A phenylalanine on a β-strand, just ahead of a loop bearing two aspartates, marked the site that this nanobody covered on a DUF2283 domain-containing protein from Chloroflexota.

Target: MWFATRTRRWSHPWLGRSDMARATYDPDADILYVMLRDGEKIERQTFLDDLRVIDHSATGVVVGVEFMCASEGVDLGDVPFARQVEDLIGRSGHSFRILV

Starting nanobody: EVQLVESGGGVVQPGGSLRLSCAASGFTDSIYIMYWYRQAAGIERELIASISRLGRARYVDSVKGRFTISRDNSENTMYLQMNSLRAEDTGLYYCAKLQIRPGELVDVDEISFYWGQGTLVTVSS

Modelled complex:
């Protein structure tokens, strides 16, 4: 039950593109989720390992990245859009140890 | 080949204790997260606990305070200490590890686990 899918829906008319992308943390699940595209349904996933999951739309577009056990470190190796992902994590309001 | 083997099940009275073990073998990489599931007759398997490679444990509410998960990474073994057992804890207990191939794109409804054969726990007066 910890592979929670996060999809934001309905673009708000006042939202800029930067308002759509964000990182959120569920401390009960210890899952850090980085949403790169809002409003896209997650249909497929690529597992880098059992701690790092890339979420894809039906057409294969990367829509987000999930990090399990995030309190134990967040490894950005081979993560797509890693610079944007790192920036969003830094703005999340939570502190994580970033690994390369 | 990849194998998960549970042991330690048995018959116990309500309020009793059991300790389950799960031995993992055949994995070429470190096991990151291991899970305990259980299945009562006629019901789907349900997650009850997990443990990370660094020992961080998580539990569903129904077992919190009564069950303790632990692991010994040097032996690739996970344990479930079950205390204050109740009739509703009766079932087949499985350990699990996510079945993945790194880099493979999979449909979300095709994600699966490696499973053990299960060990039976019966709580009966």
């Amino acid at each position: 039950m910890w592979f929670a899918t996060r999809t934001r829906r309905w673009s708000h008319p006042w939202l800029g593109r930067s308002d759509m992308a964000r990182a959120t943390y569920d401390p009960d699940a210890d899952i850090l989720y980085v949403m790169l595209r809002d409003g896209e349904k997650i249909e497929r996933q690529t597992f880098l390992d059992d701690l790092r999951v890339i979420d894809h739309s039906a057409t294969g577009v990367v829509v987000g990245v999930e990090f399990m056990c995030a309190s134990e470190g967040v490894d950005l190796g081979d993560v797509p859009f890693a610079r944007q992902v790192e920036d969003l994590i830094g703005r999340s309001g939570h502190s994580f140890r970033i690994l390369v | 080949e990849v194998q998960l083997v549970e042991s330690g099940g048995g018959v116990v009275q309500p309020g009793g204790s059991l300790r389950l073990s799960c031995a993992a073998s055949g994995f070429t990489d470190s096991i990151y997260i291991m899970y305990w599931y259980r299945q009562a007759a006629g019901i789907e398997r349900e997650l009850i606990a997990s443990i990370s490679r660094l020992g961080r444990a998580r539990y569903v509410d129904s077992v919190k305070g009564r069950f303790t998960i632990s692991r010994d990474n040097s032996e690739n073994t996970m344990y479930l200490q079950m205390n204050s057992l109740r009739a509703e804890d009766t079932g087949l207990y499985y350990c699990a590890k996510l079945q993945i191939r790194p880099g493979e794109l999979v449909d979300v409804d095709e994600i699966s686990f490696y499973w053990g054969q299960g060990t039976l726990v019966t709580v009966s007066s």

All structures and outcomes here came from computational prediction, not measurement. Numbering is sequential along each chain and follows no antibody scheme.

Initially, the binder's CDR3 paired backbone to backbone with the target strand at Glu43, Gln45 and Phe47. CDR1 lay against the target's Asp49, Asp50 and Leu51, while CDR2 reached its Asp30 and helical Glu72.

The first design changed binder Glu110 to Asp and Ser112 to Asp, and its predicted interaction kept about the strength of the start. Neither CDR3 residue had a steady partner before, and the aspartates only grazed target Arg6 and Trp2. The starting nanobody remained the running best.

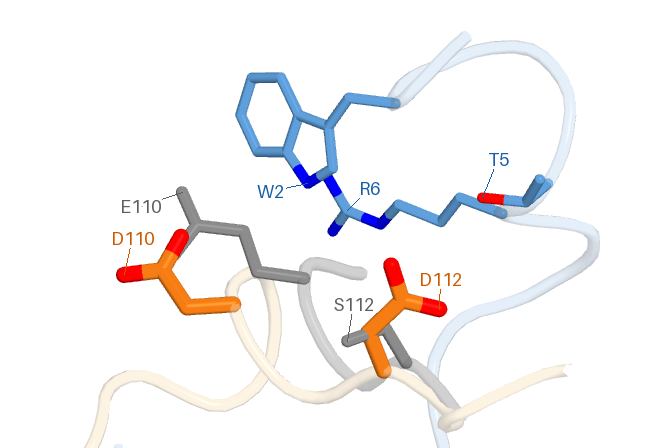
Glu110 to Asp and Ser112 to Asp, with old side chains gray, new ones orange, and target Trp2, Thr5 and Arg6 blue. Each close-up shows one of several predicted models, with close polar atoms joined by dashes; the text follows the consensus of the predictions, so the two can differ.

The effect of changing binder Leu54 to Arg, Gln99 to Asn, Glu110 to Asp and Ser112 to Thr was predicted to be detrimental. In CDR2, Arg54 turned a packing contact with target Glu72 into a salt bridge, while the three CDR3 positions touched little or nothing. However, the binder shifted and its Ile33 lost hold of target Asp50 and Leu51, which may have outweighed the new charge pair.

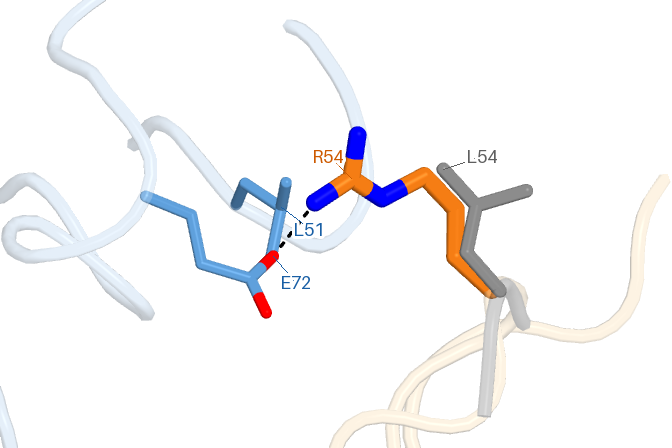
Leu54 to Arg, with target Leu51 and Glu72.

With binder Ser52 to Arg and Gly103 to Ala, predicted binding suffered badly. Ser52 had hydrogen-bonded to target Glu72, and Gly103 to the backbone of target Phe47. The variant could not be placed reliably, so crowding by either larger side chain was only a guess.

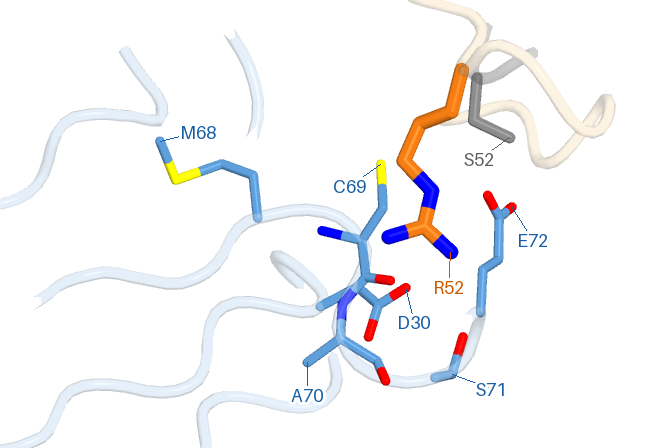
Ser52 to Arg, with target Asp30, Ser71 and Glu72.

The design changing binder Val106 to Ile roughly matched the running best in predicted strength. Both residues bonded to target Gln45 through the backbone, an interaction that an extra methyl group need not disturb. Valine stayed.

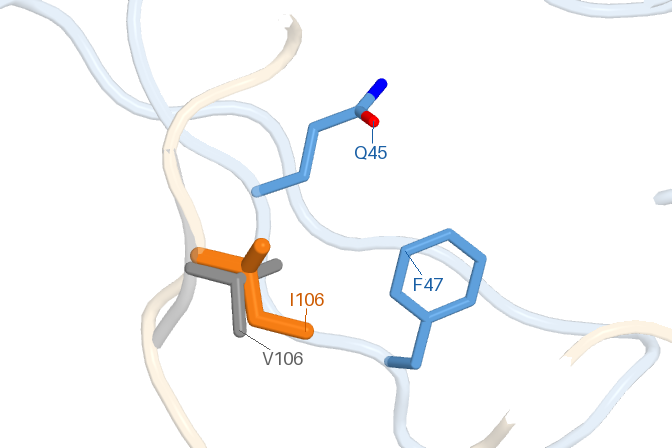
Val106 to Ile, beside target Gln45 and Phe47.

The computed effect of binder Leu105 to Gly was severely detrimental. This CDR3 leucine had rested on target Arg44 and His56, and without it no convincing complex emerged. Glycine probably both removed that packing and loosened the stretch that paired with the target strand.

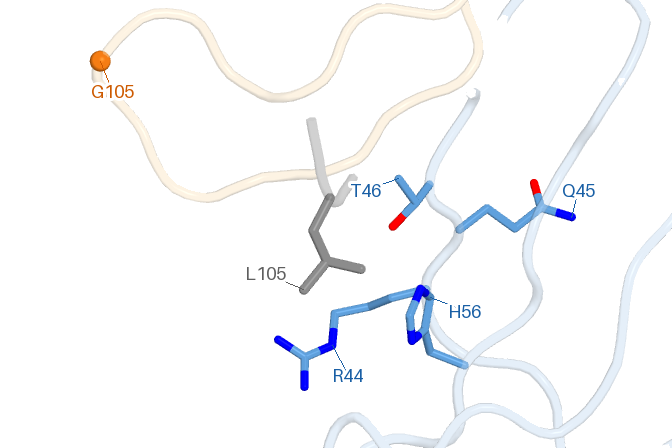
Leu105 to Gly, near target Arg44 and His56.

On changing binder Arg56 to Ser in CDR2, predicted binding improved. Arginine had made a salt bridge with target Asp30 and a hydrogen bond to Ser71, whereas serine merely brushed Asp30 and Glu72. Those losses did not explain the gain, though a smaller residue may have let the binder settle, since its Val108 now reached target Arg8. This became the running best.

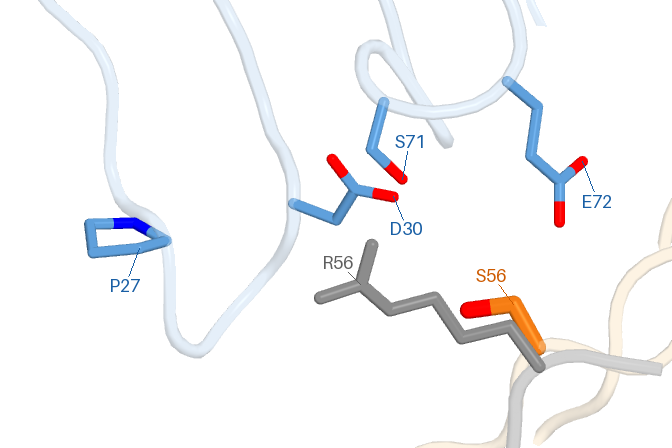
Arg56 to Ser, among target Asp30, Ser71 and Glu72.

Changing binder Leu98 to Val and Ile100 to Lys cost the modelled interaction much of its strength. Val98 still met target Phe47, but Lys100 kept only Asp49 of the isoleucine's partners, losing Phe47 and Asp50. The binder moved, and its backbone bonds from Ile33 and Gly103 broke. Despite the nearby acids, this part of CDR3 seemed to need hydrophobic bulk more than positive charge.

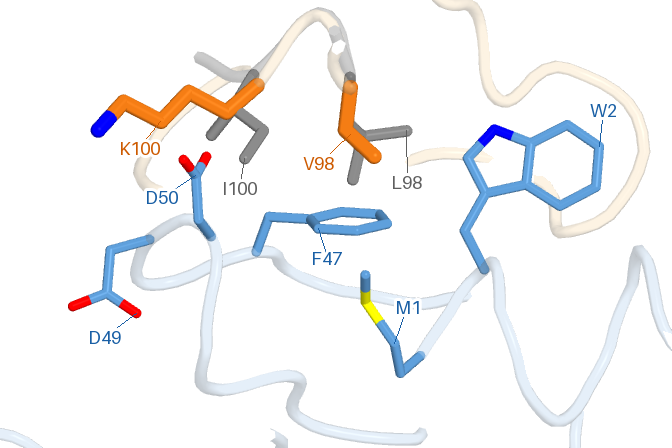
Leu98 to Val and Ile100 to Lys, with target Phe47, Asp49 and Asp50.

Together, binder Leu54 to Ile, Gly103 to Ser, Glu104 to Asp and Asp109 to Glu had a strongly detrimental predicted effect. Leu54 had leaned on target Glu72 and Gly103 had bonded to Phe47, while the two acids were peripheral. The new arrangement was too uncertain to read. Replacing Gly103 was again a suspect, but it was not changed alone.

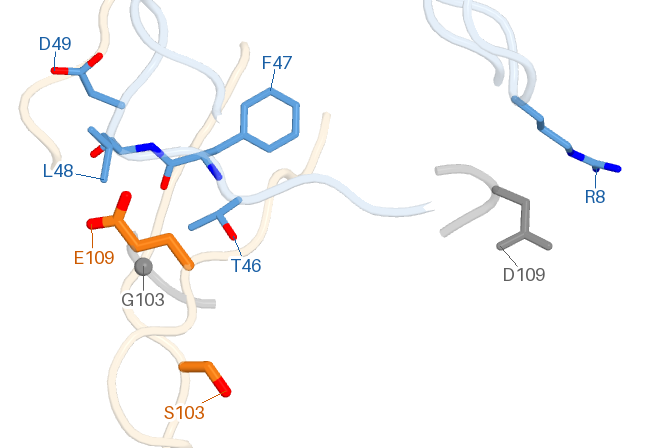
Asp109 to Glu and Gly103 to Ser, with target Arg8 and Phe47.

As for binder Ile33 to Leu with Val108 to Gly, computed binding suffered greatly. In CDR1, leucine preserved the contacts with target Asp50, Leu51 and Cys69. Gly108, however, gave up valine's backbone bond to target Glu43 and its packing along the strand, and the binder shifted. That pointed toward the glycine without clearing the leucine.

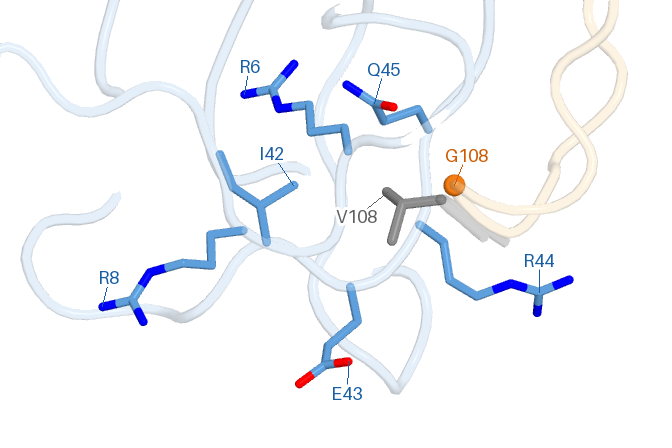
Val108 to Gly, beside target Glu43, Arg44 and Gln45.

The design carrying binder Lys97 to Thr and Ile100 to Arg fell far below the running best in predicted strength. It removed a salt bridge to target Asp50 along with the isoleucine lying on Phe47, Asp49 and Asp50, and yielded no trustworthy placement. Either loss could have been responsible.

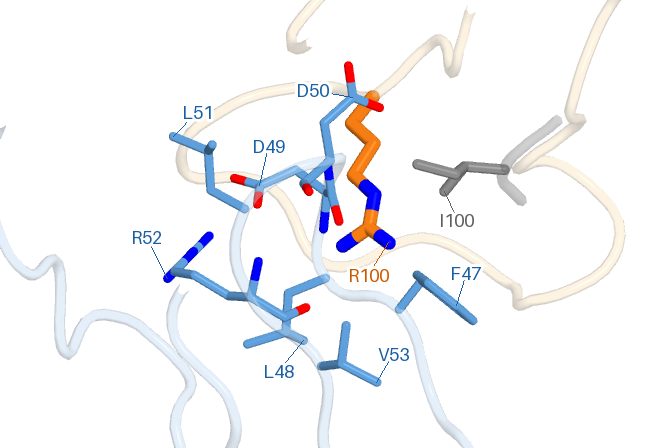
Ile100 to Arg, near target Phe47, Asp49 and Asp50.

The modelled effect of binder Ser56 to Arg with Ile111 to Val was unfavorable. The restored arginine formed a salt bridge with target Glu72, while the shorter Val111 kept target Phe47 but lost Gln45. The earlier preference for serine implicated the arginine, though the lost packing could have contributed.

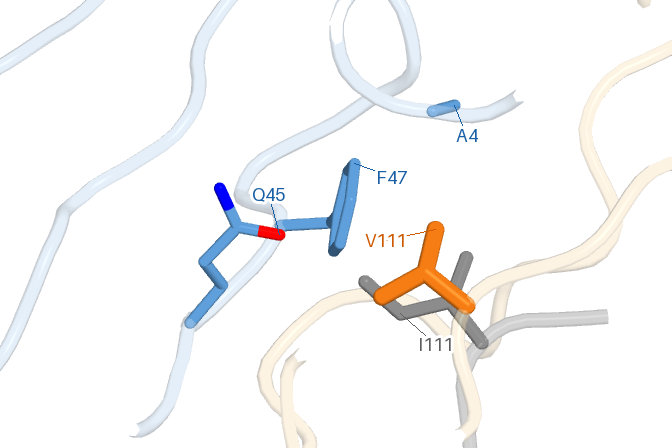
Ile111 to Val, with target Gln45 and Phe47.

With binder Leu105 to Thr, predicted binding was essentially unaffected. Threonine lost target His56 but stayed against Arg44, adding a backbone hydrogen bond there and a hydrogen bond to Thr46. Polar contacts apparently made up for the reduced hydrophobic surface, as glycine could not. The running best kept its leucine.

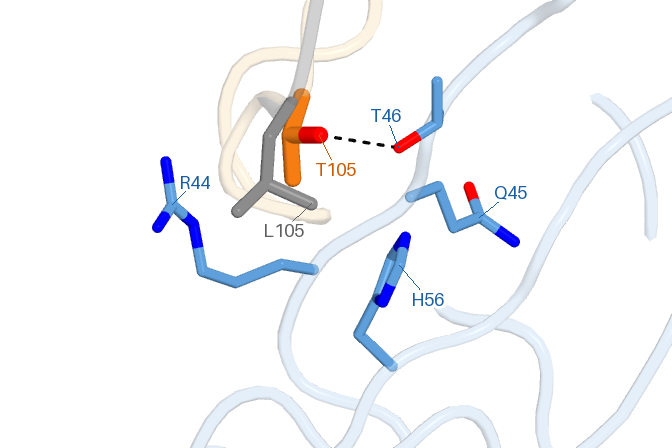
Leu105 to Thr, beside target Arg44, Thr46 and His56.

After the binder changes Pro102 to Phe and Ser112 to Trp, the computed interaction was far weaker than the running best's. Proline had only skimmed target Phe47 and Leu48, and serine had no regular partner, so lost contacts explained little. No dependable complex formed, perhaps because CDR3 needed the proline's shape or could not house the large rings.

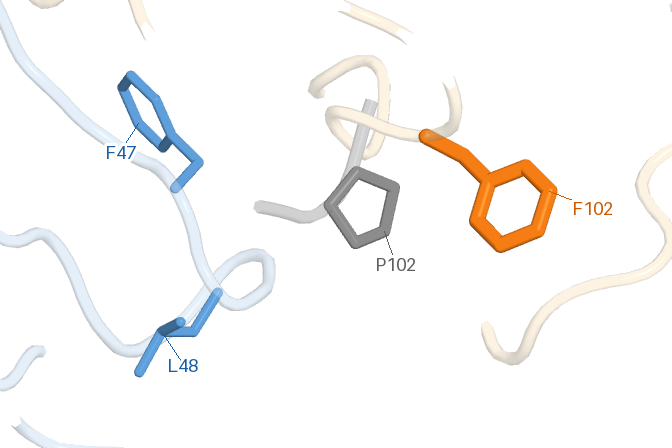
Pro102 to Phe, near target Phe47 and Leu48.

The combined effect of binder Leu54 to Arg, Leu105 to Thr, Val106 to Ile and Ile111 to Val on predicted binding was favorable. Thr105 again bonded to target Arg44 and Thr46, Ile106 now joined Val111 on Phe47, and the repositioned binder brought Val108 onto target Ile42. Arg54 lay on target Glu72, despite the like charge of target Arg97 nearby. Each change had appeared before without a gain, so the benefit may have depended on their combination. All four entered the running best.

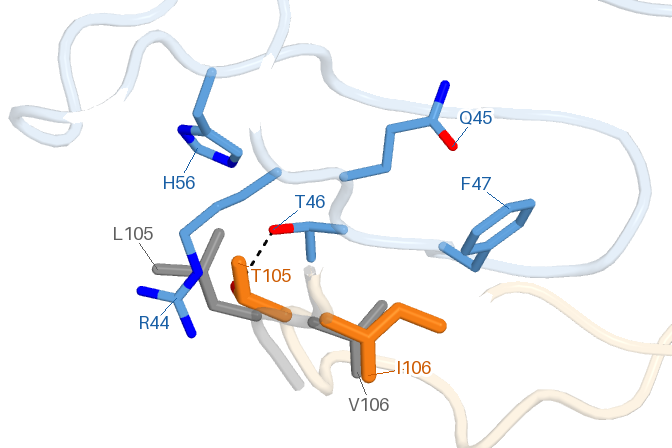
Leu105 to Thr and Val106 to Ile, along target Arg44 through Phe47.

For binder Arg54 to Ser, Lys97 to Arg, Pro102 to Asn and Glu104 to Leu, modelled binding was about unchanged. Ser54 hydrogen-bonded to target Glu72, and the new arginine preserved lysine's salt bridge to Asp50. Asn102 stayed marginal, while Leu104 made a backbone bond to target Phe47, which glutamate had only brushed. None was carried forward.

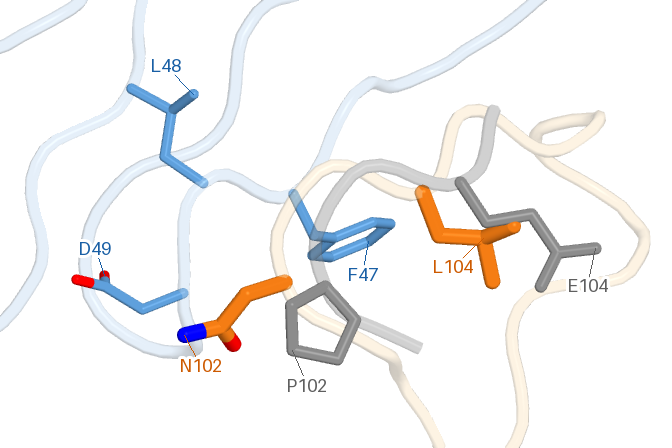
Glu104 to Leu and Pro102 to Asn, with target Phe47, Leu48 and Asp49.

The design changing binder Asp29 to Phe in CDR1 and Asp109 to Gly in CDR3 gained predicted strength over the running best and replaced it. Neither position touched the target steadily, before or after. Binder Ile33 gained packing against target Asp50, while binder Tyr32 and Lys97 lost their bonds to it, so the contacts offered no clear explanation. Shedding two negative charges near an acidic site may have helped.

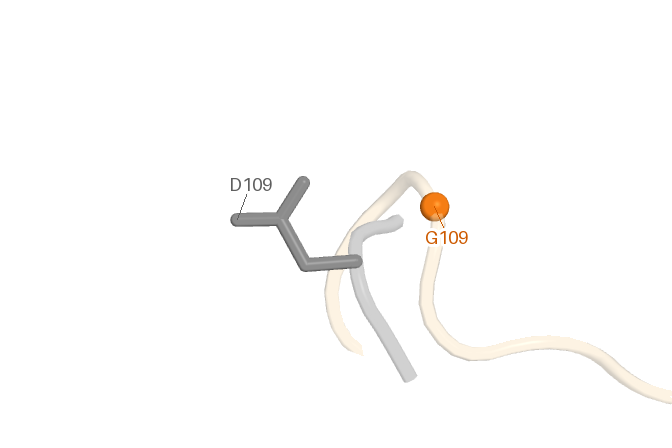
Asp109 to Gly, with no target residue close enough to draw.

The predicted effect of binder Ile33 to Asn with Arg58 to Phe was highly detrimental. Asn33 hydrogen-bonded to target Asp50 but abandoned Leu51 and Cys69. In CDR2, Phe58 kept target Ala29 but lost arginine's salt bridge to Asp30, and the binder shifted. Both a hydrophobic contact and a charge pair were gone, and their costs could not be separated.

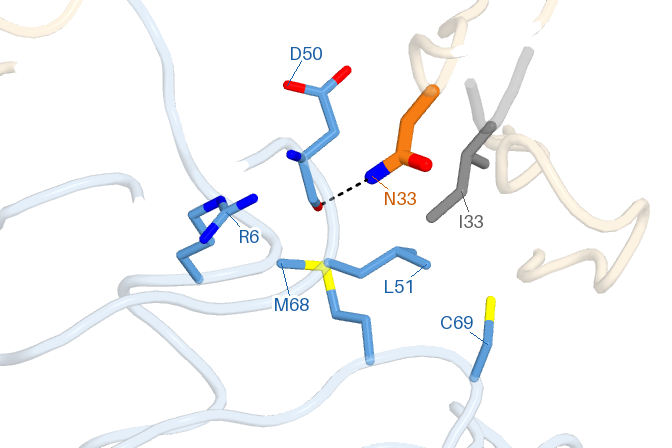
Ile33 to Asn, among target Asp50, Leu51 and Cys69.

With binder Ile33 to Phe alone, computed binding suffered severely. Isoleucine had fitted against target Asp50, Leu51 and Cys69, whereas the variant found no reliable position. Hydrophobicity was evidently not enough, and the ring was probably too large for the space.

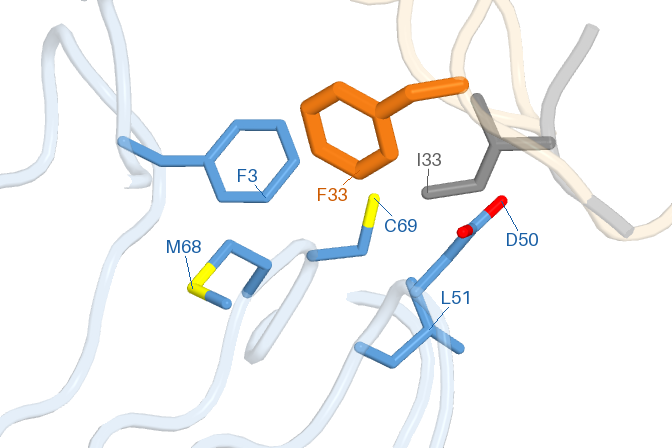
Ile33 to Phe, among target Asp50, Leu51 and Cys69.

The best design overall carried Asp29 to Phe, Leu54 to Arg, Arg56 to Ser, Leu105 to Thr, Val106 to Ile, Asp109 to Gly and Ile111 to Val. It was predicted to bind far better than the start, with a confidently modelled interface.

Its sequence: EVQLVESGGGVVQPGGSLRLSCAASGFTFSIYIMYWYRQAAGIERELIASISRRGSARYVDSVKGRFTISRDNSENTMYLQMNSLRAEDTGLYYCAKLQIRPGETIDVGEVSFYWGQGTLVTVSS

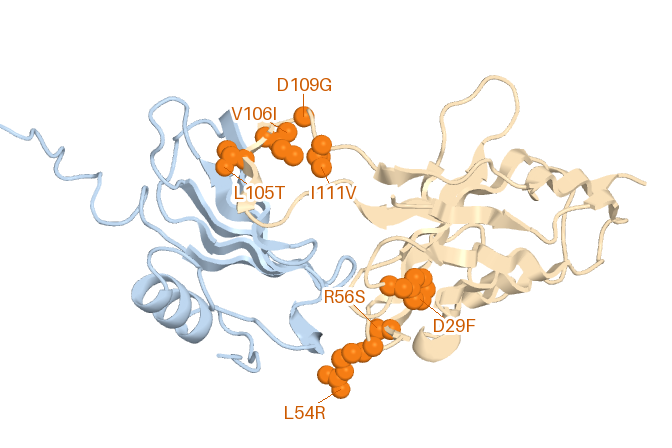
The final complex, with the target pale blue, the binder pale orange and side chains that differ from the start as orange spheres.

Against this target, the predictions favored a CDR3 whose residues 103 to 108 paired with the strand from Glu43 to Phe47, with aliphatic side chains at binder positions 98, 100, 106 and 111 around the phenylalanine. On the binder they also favored leucine or threonine at 105, valine at 108, and isoleucine at 33 against target Leu51 and Cys69. The preferred CDR2 had a small serine at 56, with Ser52 bonded to target Glu72 and Arg58 paired with target Asp30, while position 54 accepted varied chemistry. Replacing the binder's aspartates at 29 and 109 was favorable as a pair.

The clearest things to avoid in the binder were glycine at 105, phenylalanine at 33 and arginine at 56. Glycine at 108, a positive charge at 100 and any replacement of Gly103 also looked costly, though only ever alongside other changes. Overall, the predictions rewarded intact strand pairing and well-fitted hydrophobic packing more consistently than extra salt bridges.